Side-chain substitutions in a minibinder against glutathione S-transferase

The target was glutathione S-transferase from Fastidiosibacteraceae.

Target sequence: MIELHQFPKLGDVPNSSPFCMKLESYLIAQKVPYQNFYSADLRRSPTGKMPYIKKQDKFYSDSSFIIDLLEKESSTPMQQGLTALEKSQTLAYQRLCEEHLYWALVYSRWVDVSTDNNWRSIVQEGTKLPKLLFGMIFKVMSKNASRQTYEQGLGRLTKAQIYQKADEDLCALSEFLGQKNYFFNESPSLLDHVVYAVIANIEHTPWQSQLKQQLTKYPNLQAHSARMLKEIFSK

Starting binder sequence: GEEEKEKIKEEFQELTFRLMGGPVGLEKAEELLKENQELKERLAKYEGSEELMEHMNLFDEVLKQKIKEEKEAEAQ

Modelled complex:
Amino acid sequence: MIELHQFPKLGDVPNSSPFCMKLESYLIAQKVPYQNFYSADLRRSPTGKMPYIKKQDKFYSDSSFIIDLLEKESSTPMQQGLTALEKSQTLAYQRLCEEHLYWALVYSRWVDVSTDNNWRSIVQEGTKLPKLLFGMIFKVMSKNASRQTYEQGLGRLTKAQIYQKADEDLCALSEFLGQKNYFFNESPSLLDHVVYAVIANIEHTPWQSQLKQQLTKYPNLQAHSARMLKEIFSK
Amino acid sequence: GEEEKEKIKEEFQELTFRLMGGPVGLEKAEELLKENQELKERLAKYEGSEELMEHMNLFDEVLKQKIKEEKEAEAQ
């Protein structure tokens, strides 16, 4: 039995961390038995990040390396039957989602403060801490997120430039998906889980954002996200 | 000095994250309460830490309430 350690649920998505959400959706799709352990306690994570798993008394972190491990052990790997080109495209678009678009999401949540940004309220409700303690922790989390976006590079740009680059990412994903239900096959493969995790975190929250507004230009991505939700988490 | 106060602050933040979001049973709540008391004793050696001490005292209150709830549940 795999122990899946991930952040507590926030808002209406299965997890507000796309990496946690991706791993859980992978486990469900591959029918790998697992049990959820929700916390913000990172002491047992080899990388100090969520998600991590406990498997056969060993701890593993980094959702992509965890998925690689499980793919190697599976008699029916999710990526089975994909061409070398399709696997290369999976990697390229996974990097776009997880190393670039993700940081626009972080900026949108933690740095782009506005009257329409309800992220603070969602985090407060999810943590259930007294207002004074929450205020302290949220300030730390927000300051760290701002520093991380700046050091990564995207946060050095103007707000308009950040959202322009995010729109370019969404456009690229939309064009690659085209009219297909899934990126490569008649059923989801890894890239579908990667894209779903990020898009759902933009689309399926009570939180309003410029990213969510921009996503409305790409109805095929919205439809893909809804399809993945039904296929994976609504069964 | 200031370096030790910052380290204490970081250790307290870690305790708060361990409380967040997951189930807190009696054993975990008692462990956190003890660790917080140790941090408060270390912090008491320094001046200018009233805000941090206030947060630590509020953290104690949260933990004591959790312990009370767990003991009442056991009594049923």

Every structure and every verdict on binding below came from computation rather than measurement.

Against the starting design, the Q13V variant won on predicted affinity. Gln13, in the binder's first helix, had rested against target Val140, and valine kept that contact while also reaching target Ile137. A compact nonpolar side chain probably suited these aliphatic neighbors better than a polar amide did. This variant became the parent, the design on which the next step was built.

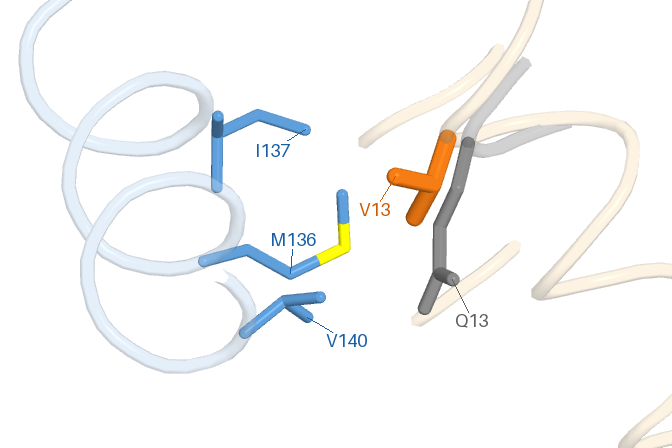
Q13V beside target Met136, Ile137 and Val140, with the old side chain in gray, the new one in orange and the target's residues in blue. Dashes in these pictures mark polar contacts in a single prediction; some don't hold up in repeat predictions, and the text doesn't count them.

The second step modeled G21F, which appeared to leave binding about the same. Gly21, at the end of the binder's first helix, had only grazed target Pro8 and Tyr38, whereas phenylalanine lay against target Pro8, Leu10 and Ala40. Elsewhere, binder Thr16 and Leu19 picked up nonpolar contacts, and target Arg43 traded its packing with binder Arg18 for a salt bridge with binder Glu31. The added contact brought no clear benefit, and the parent was kept.

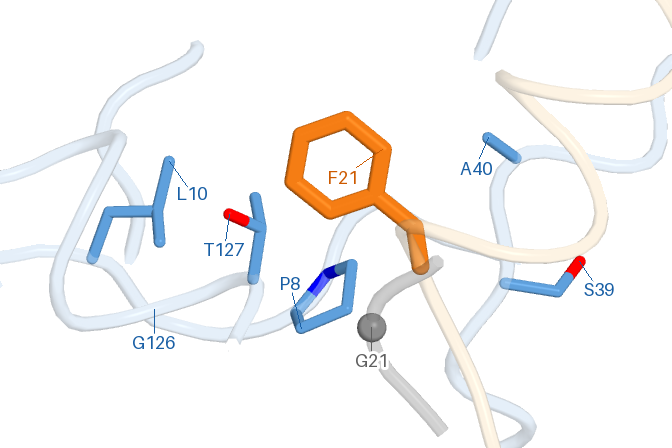
G21F with target Pro8, Leu10, Ser39, Ala40, Gly126 and Thr127.

When T16V/H55Y was introduced, the computed verdict for binding was improvement. In the binder's first helix, valine replaced the hydroxyl of Thr16 with a methyl group, kept the contact with target Ile137 and added target Leu129. In its third helix, Tyr55 covered the same target residues as His55 had, Leu132, Leu133 and Met136. Both substitutions plausibly offered more nonpolar surface to a hydrophobic patch, although their contributions could not be separated. Both were carried forward.

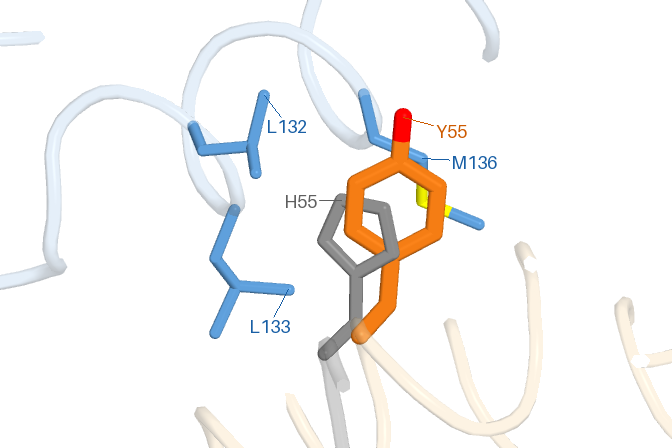
H55Y with target Leu132, Leu133 and Met136.

In the M20F/G21H variant, the binder's hold on the target was predicted to be far weaker. Binder Met20, in the first helix, had lain against target Thr127, Leu129 and Ile137, and phenylalanine no longer reached Ile137. In this parent, binder Gly21 made a backbone-to-backbone hydrogen bond with target Ser39, which histidine replaced with simple packing. New salt bridges from binder Glu31 and Glu35 to target Arg43 did not compensate. A rigid ring may have fitted less well than flexible methionine, or the lost hydrogen bond may have mattered more. Neither substitution was kept.

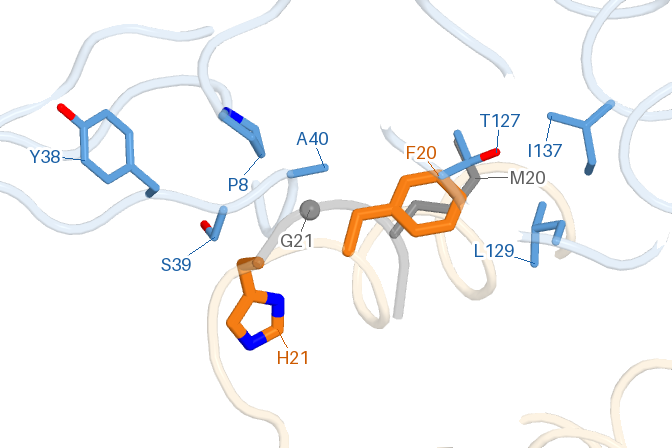
M20F/G21H among target residues including Ser39, Thr127, Leu129 and Ile137.

Checked in silico, G21F/P23A/L58Q/D60E looked like an upgrade. Binder Phe21 gave up the glycine's hydrogen bond and settled against target Leu10, Val123 and Met141. In the adjoining loop, Ala23 packed against target Tyr38, which proline had only brushed. In the third helix, Leu58 had touched target Leu132, whereas Gln58 lay against target Leu133 and hydrogen-bonded to its backbone. Binder position 60 made no lasting contact with either side chain.

The neighboring binder residues also adjusted. Phe17 left target Ile137 and gained Phe7 and Ala40, Met20 gained target Phe134, and Lys9 and Val16 drew back from target Met136 and Leu129, respectively. G21F alone had been neutral in an earlier parent, with its ring seated differently, so any benefit from it probably depended on its surroundings. All four substitutions passed into the new parent.

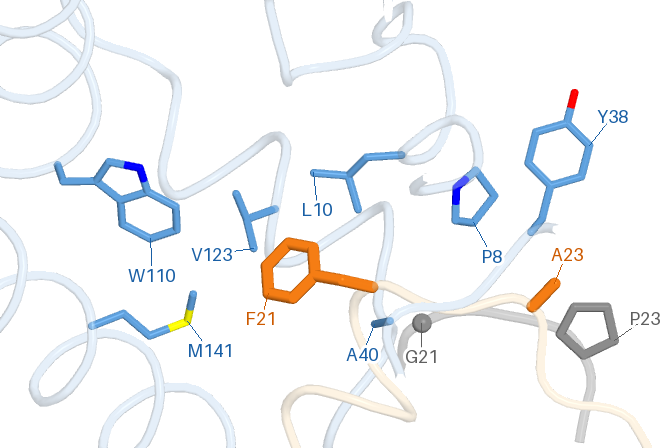
G21F/P23A among target residues including Leu10, Tyr38, Trp110, Val123 and Met141.

Against this parent, the K28H variant lost on predicted affinity. Lys28, in the binder's second helix, had made only glancing contact with target Tyr38 and Ser39, and histidine made no persistent contact at all. So small a difference did not readily explain the loss. Lysine was retained.

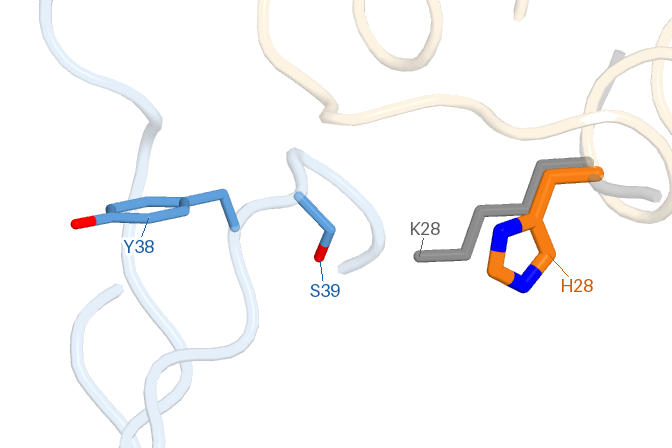
K28H with target Tyr38 and Ser39.

The seventh step modeled E6K, which appeared to leave binding unaffected. Neither glutamate nor lysine at this position, early in the binder's first helix, engaged the target, which was probably why a full reversal of charge made little difference. The parent stayed as it was.

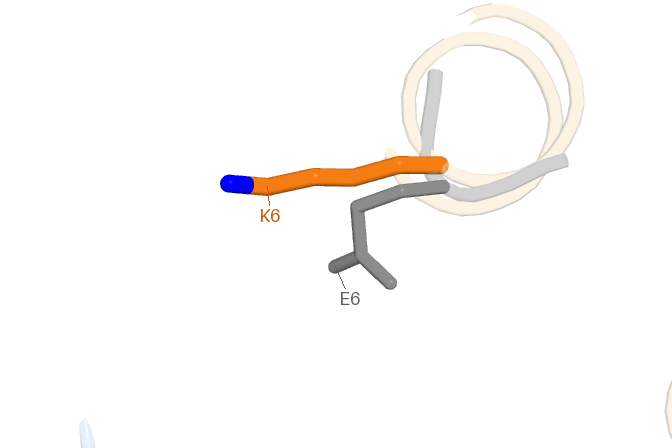
E6K on the binder, with no target residue near enough to be drawn.

With A23G/Q58L introduced, the computed verdict for binding was impairment. Glycine, lacking alanine's methyl group, lost the loop's contact with target Tyr38. Leucine returned to target Leu132 and, having no amide, could not replace the glutamine's hydrogen bond to the backbone of target Leu133. Binder Phe21 also slipped from target Val123 and Met141 toward Pro8, and binder Met20 lost target Phe134. Either substitution could have caused the decline, and both were discarded.

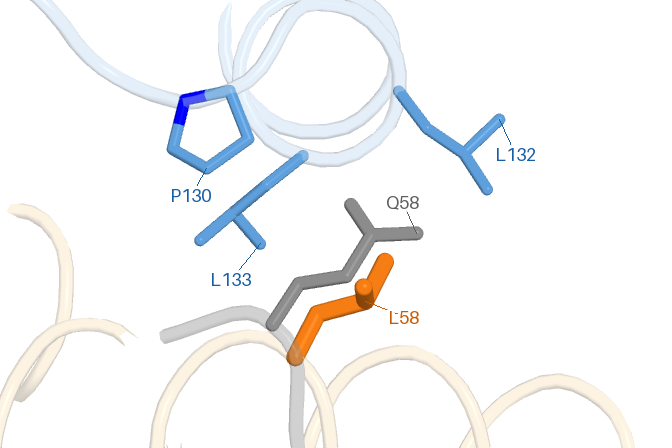
Q58L with target Pro130, Leu132 and Leu133.

In the Y55W variant, the binder's predicted hold on the target was weaker. Binder Tyr55 had spanned target Leu132, Leu133 and Met136, but tryptophan, despite its size, kept only Met136. One helical turn away, binder Gln58 gained contact with target Leu132 and lost its hydrogen bond to the Leu133 backbone. The indole was probably too bulky to sit as tyrosine had without disturbing its neighbor, and tyrosine stayed.

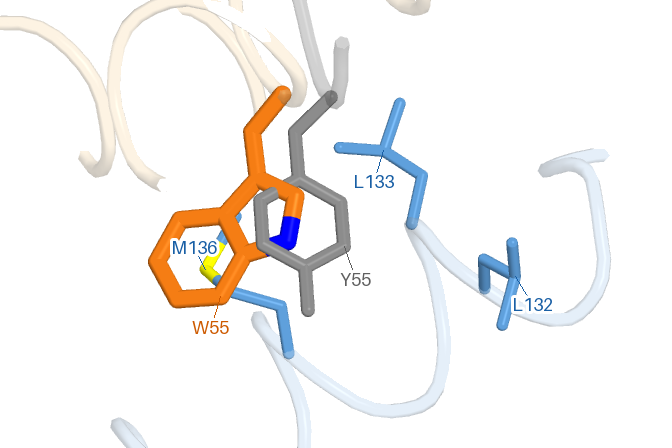
Y55W with target Leu132, Leu133 and Met136.

Examined in silico, F21I/K28R looked like a large downgrade. Binder Ile21 touched only target Ala40, abandoning the Leu10, Val123 and Met141 cluster that phenylalanine had reached. Binder Arg28 found no steady partner, where lysine had at least skimmed the target. Binder Phe17, Met20 and Ala23 lost target Phe7, Phe134 and Tyr38, respectively, although new contacts formed with target Met136 and Ile137. The shorter, branched isoleucine may have been unable to extend into the cluster, but replacing Lys28 had already been costly on its own, so the blame could not be assigned. The parent was kept.

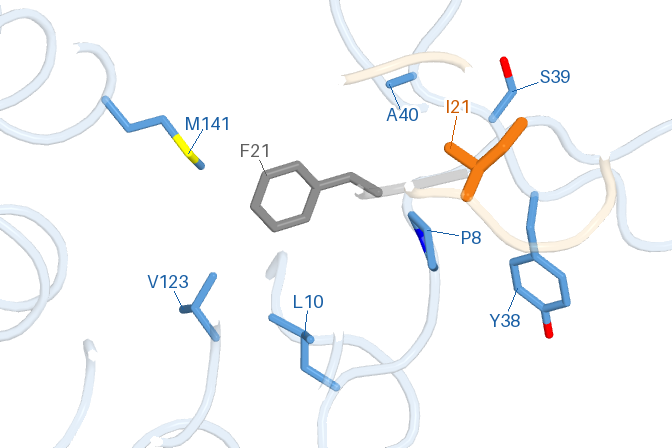
F21I among target residues including Leu10, Ala40, Val123 and Met141.

Against the parent, the L19Y variant tied on predicted affinity. Leu19, in the binder's first helix, had scarcely reached target Leu129, and tyrosine packed against it more fully. The position probably lay at the rim of the interface, where a little extra contact was worth little. The substitution was not adopted.

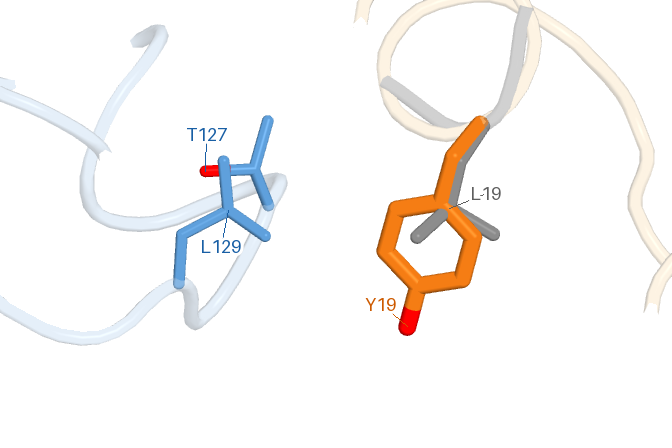
L19Y with target Thr127 and Leu129.

The twelfth step modeled K9W/R18Q, both in the binder's first helix, and binding appeared essentially unchanged. Trp9 lay against target Met136 and Val140, which lysine had only skimmed. Gln18 removed the positive charge that arginine had held close to target Arg43 and packed against target Asp41. Meanwhile, binder Lys28 formed a salt bridge with that aspartate but itself approached the like charge of target Arg43. One repulsion may simply have replaced another, and neither substitution was carried forward.

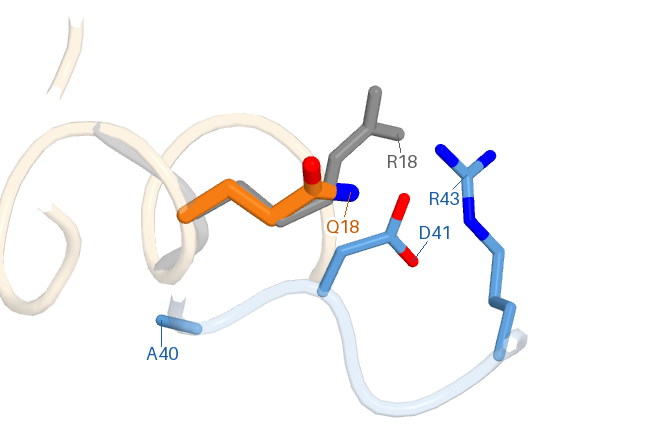
R18Q with target Ala40, Asp41 and Arg43.

When K34R was introduced, the computed verdict for binding was no change. This exchange in the binder's second helix preserved the positive charge, and neither side chain had a lasting contact with the target, consistent with the neutral result. The parent was retained.

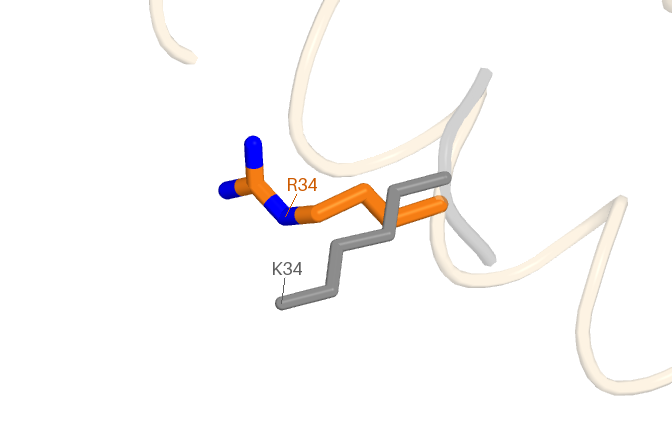
K34R on the binder, with no target residue within drawing range.

In the K28Y/Y55M variant, the binder's hold was predicted to be far weaker. Binder Tyr28 exchanged the lysine's faint contacts with target Tyr38 and Ser39 for a faint one with Arg43. Binder Met55 kept target Leu132 and Met136 but lost Leu133. Packing along the binder's first helix changed too: Val13 traded target Ile137 for Met136, and Met20 traded target Leu129 and Phe134 for Met141. As with tryptophan, the loss of Leu133 suggested that tyrosine fitted position 55 particularly well, though K28Y may have shared the responsibility. Both were dropped.

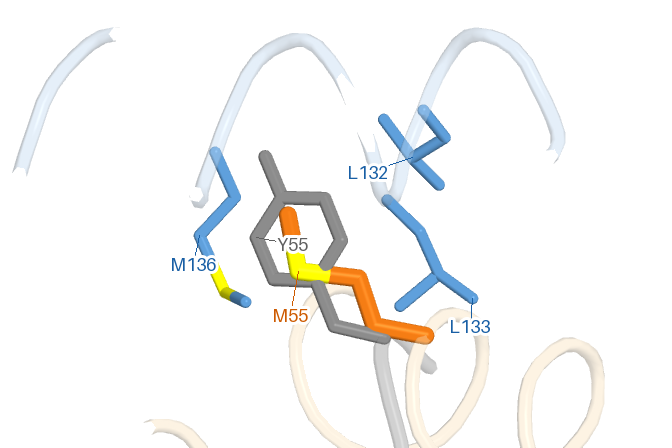
Y55M with target Leu132, Leu133 and Met136.

Checked in silico, K9Y/F21N/A23I/E35A looked like a downgrade. The binder shifted on the target. Its Asn21 left the nonpolar cluster of target Leu10, Val123 and Met141 for contact with Ala40 and a backbone-to-backbone hydrogen bond with Asp41. Binder Ile23 lost target Tyr38, Ala35 lost the glutamate's marginal contact with target Arg43, and Tyr9 leaned more firmly than lysine on target Met136. Binder Phe17 moved from target Phe7 and Ala40 to Ile137 and Val140. Lost packing at positions 21 and 23 was a plausible cause, but four substitutions and a changed pose left this uncertain. None was kept.

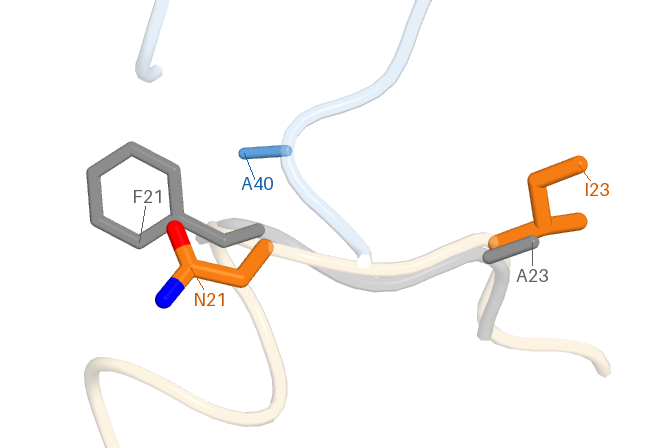
F21N/A23I near target Ala40, with the old binder superimposed on the new pose.

Against the parent, the A23V variant tied on predicted affinity. Valine preserved the binder loop's contact with target Tyr38 and added target Pro8. The site seemed to have room for a slightly larger nonpolar side chain without rewarding it, and alanine remained.

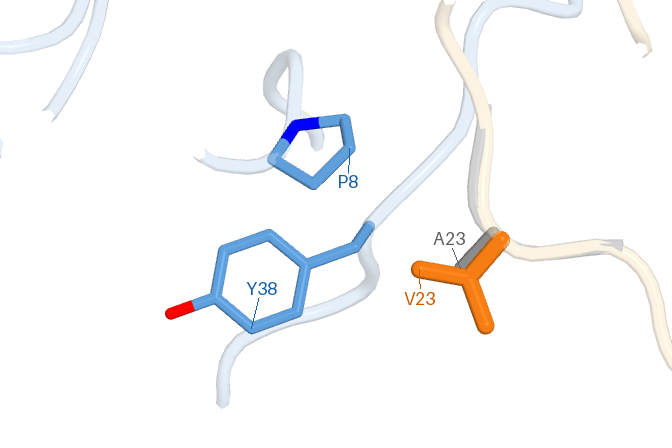
A23V with target Pro8 and Tyr38.

The best design overall was the one made in the fifth step, which carried Q13V/T16V/G21F/P23A/H55Y/L58Q/D60E. It was predicted to bind far better than the starting design, and its interface was modeled with confidence.

Final binder sequence: GEEEKEKIKEEFVELVFRLMFGAVGLEKAEELLKENQELKERLAKYEGSEELMEYMNQFEEVLKQKIKEEKEAEAQ

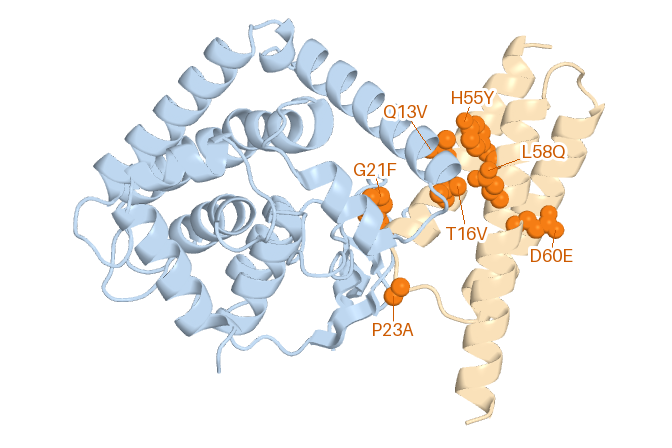
The whole final complex, with the target in pale blue, the binder in pale orange and the side chains that differ from the start as orange spheres.

The predictions favored a mostly nonpolar binder face fitted to the target's hydrophobic stretch from Leu129 to Met141 and its neighbors. On the binder's first helix, this meant small aliphatic side chains at positions 13 and 16 against target Ile137, a flexible methionine at 20, and phenylalanines at 12, 17 and 21, the last reaching target Leu10, Val123 and Met141. In the loop, alanine or valine at 23 served to meet target Tyr38. On the third helix, the favored arrangement was tyrosine at 55 across target Leu132, Leu133 and Met136, with glutamine at 58 bonded to the Leu133 backbone and binder Phe59 and Val62 packed alongside. Binder Glu31 supplied a salt bridge to target Arg43. Only Q13V improved predicted binding in isolation, while the other gains belonged to groups of substitutions.

The predictions disfavored tryptophan at binder position 55 and histidine at 28, and every other variant that replaced Lys28 also fared worse. They likewise disfavored combinations containing phenylalanine at 20, histidine, isoleucine or asparagine at 21, glycine or isoleucine at 23, methionine at 55 or a return to leucine at 58. Larger rings at the rim and substitutions away from the interface brought no predicted gain, so the fit of side chains at the center appeared to matter more than added bulk.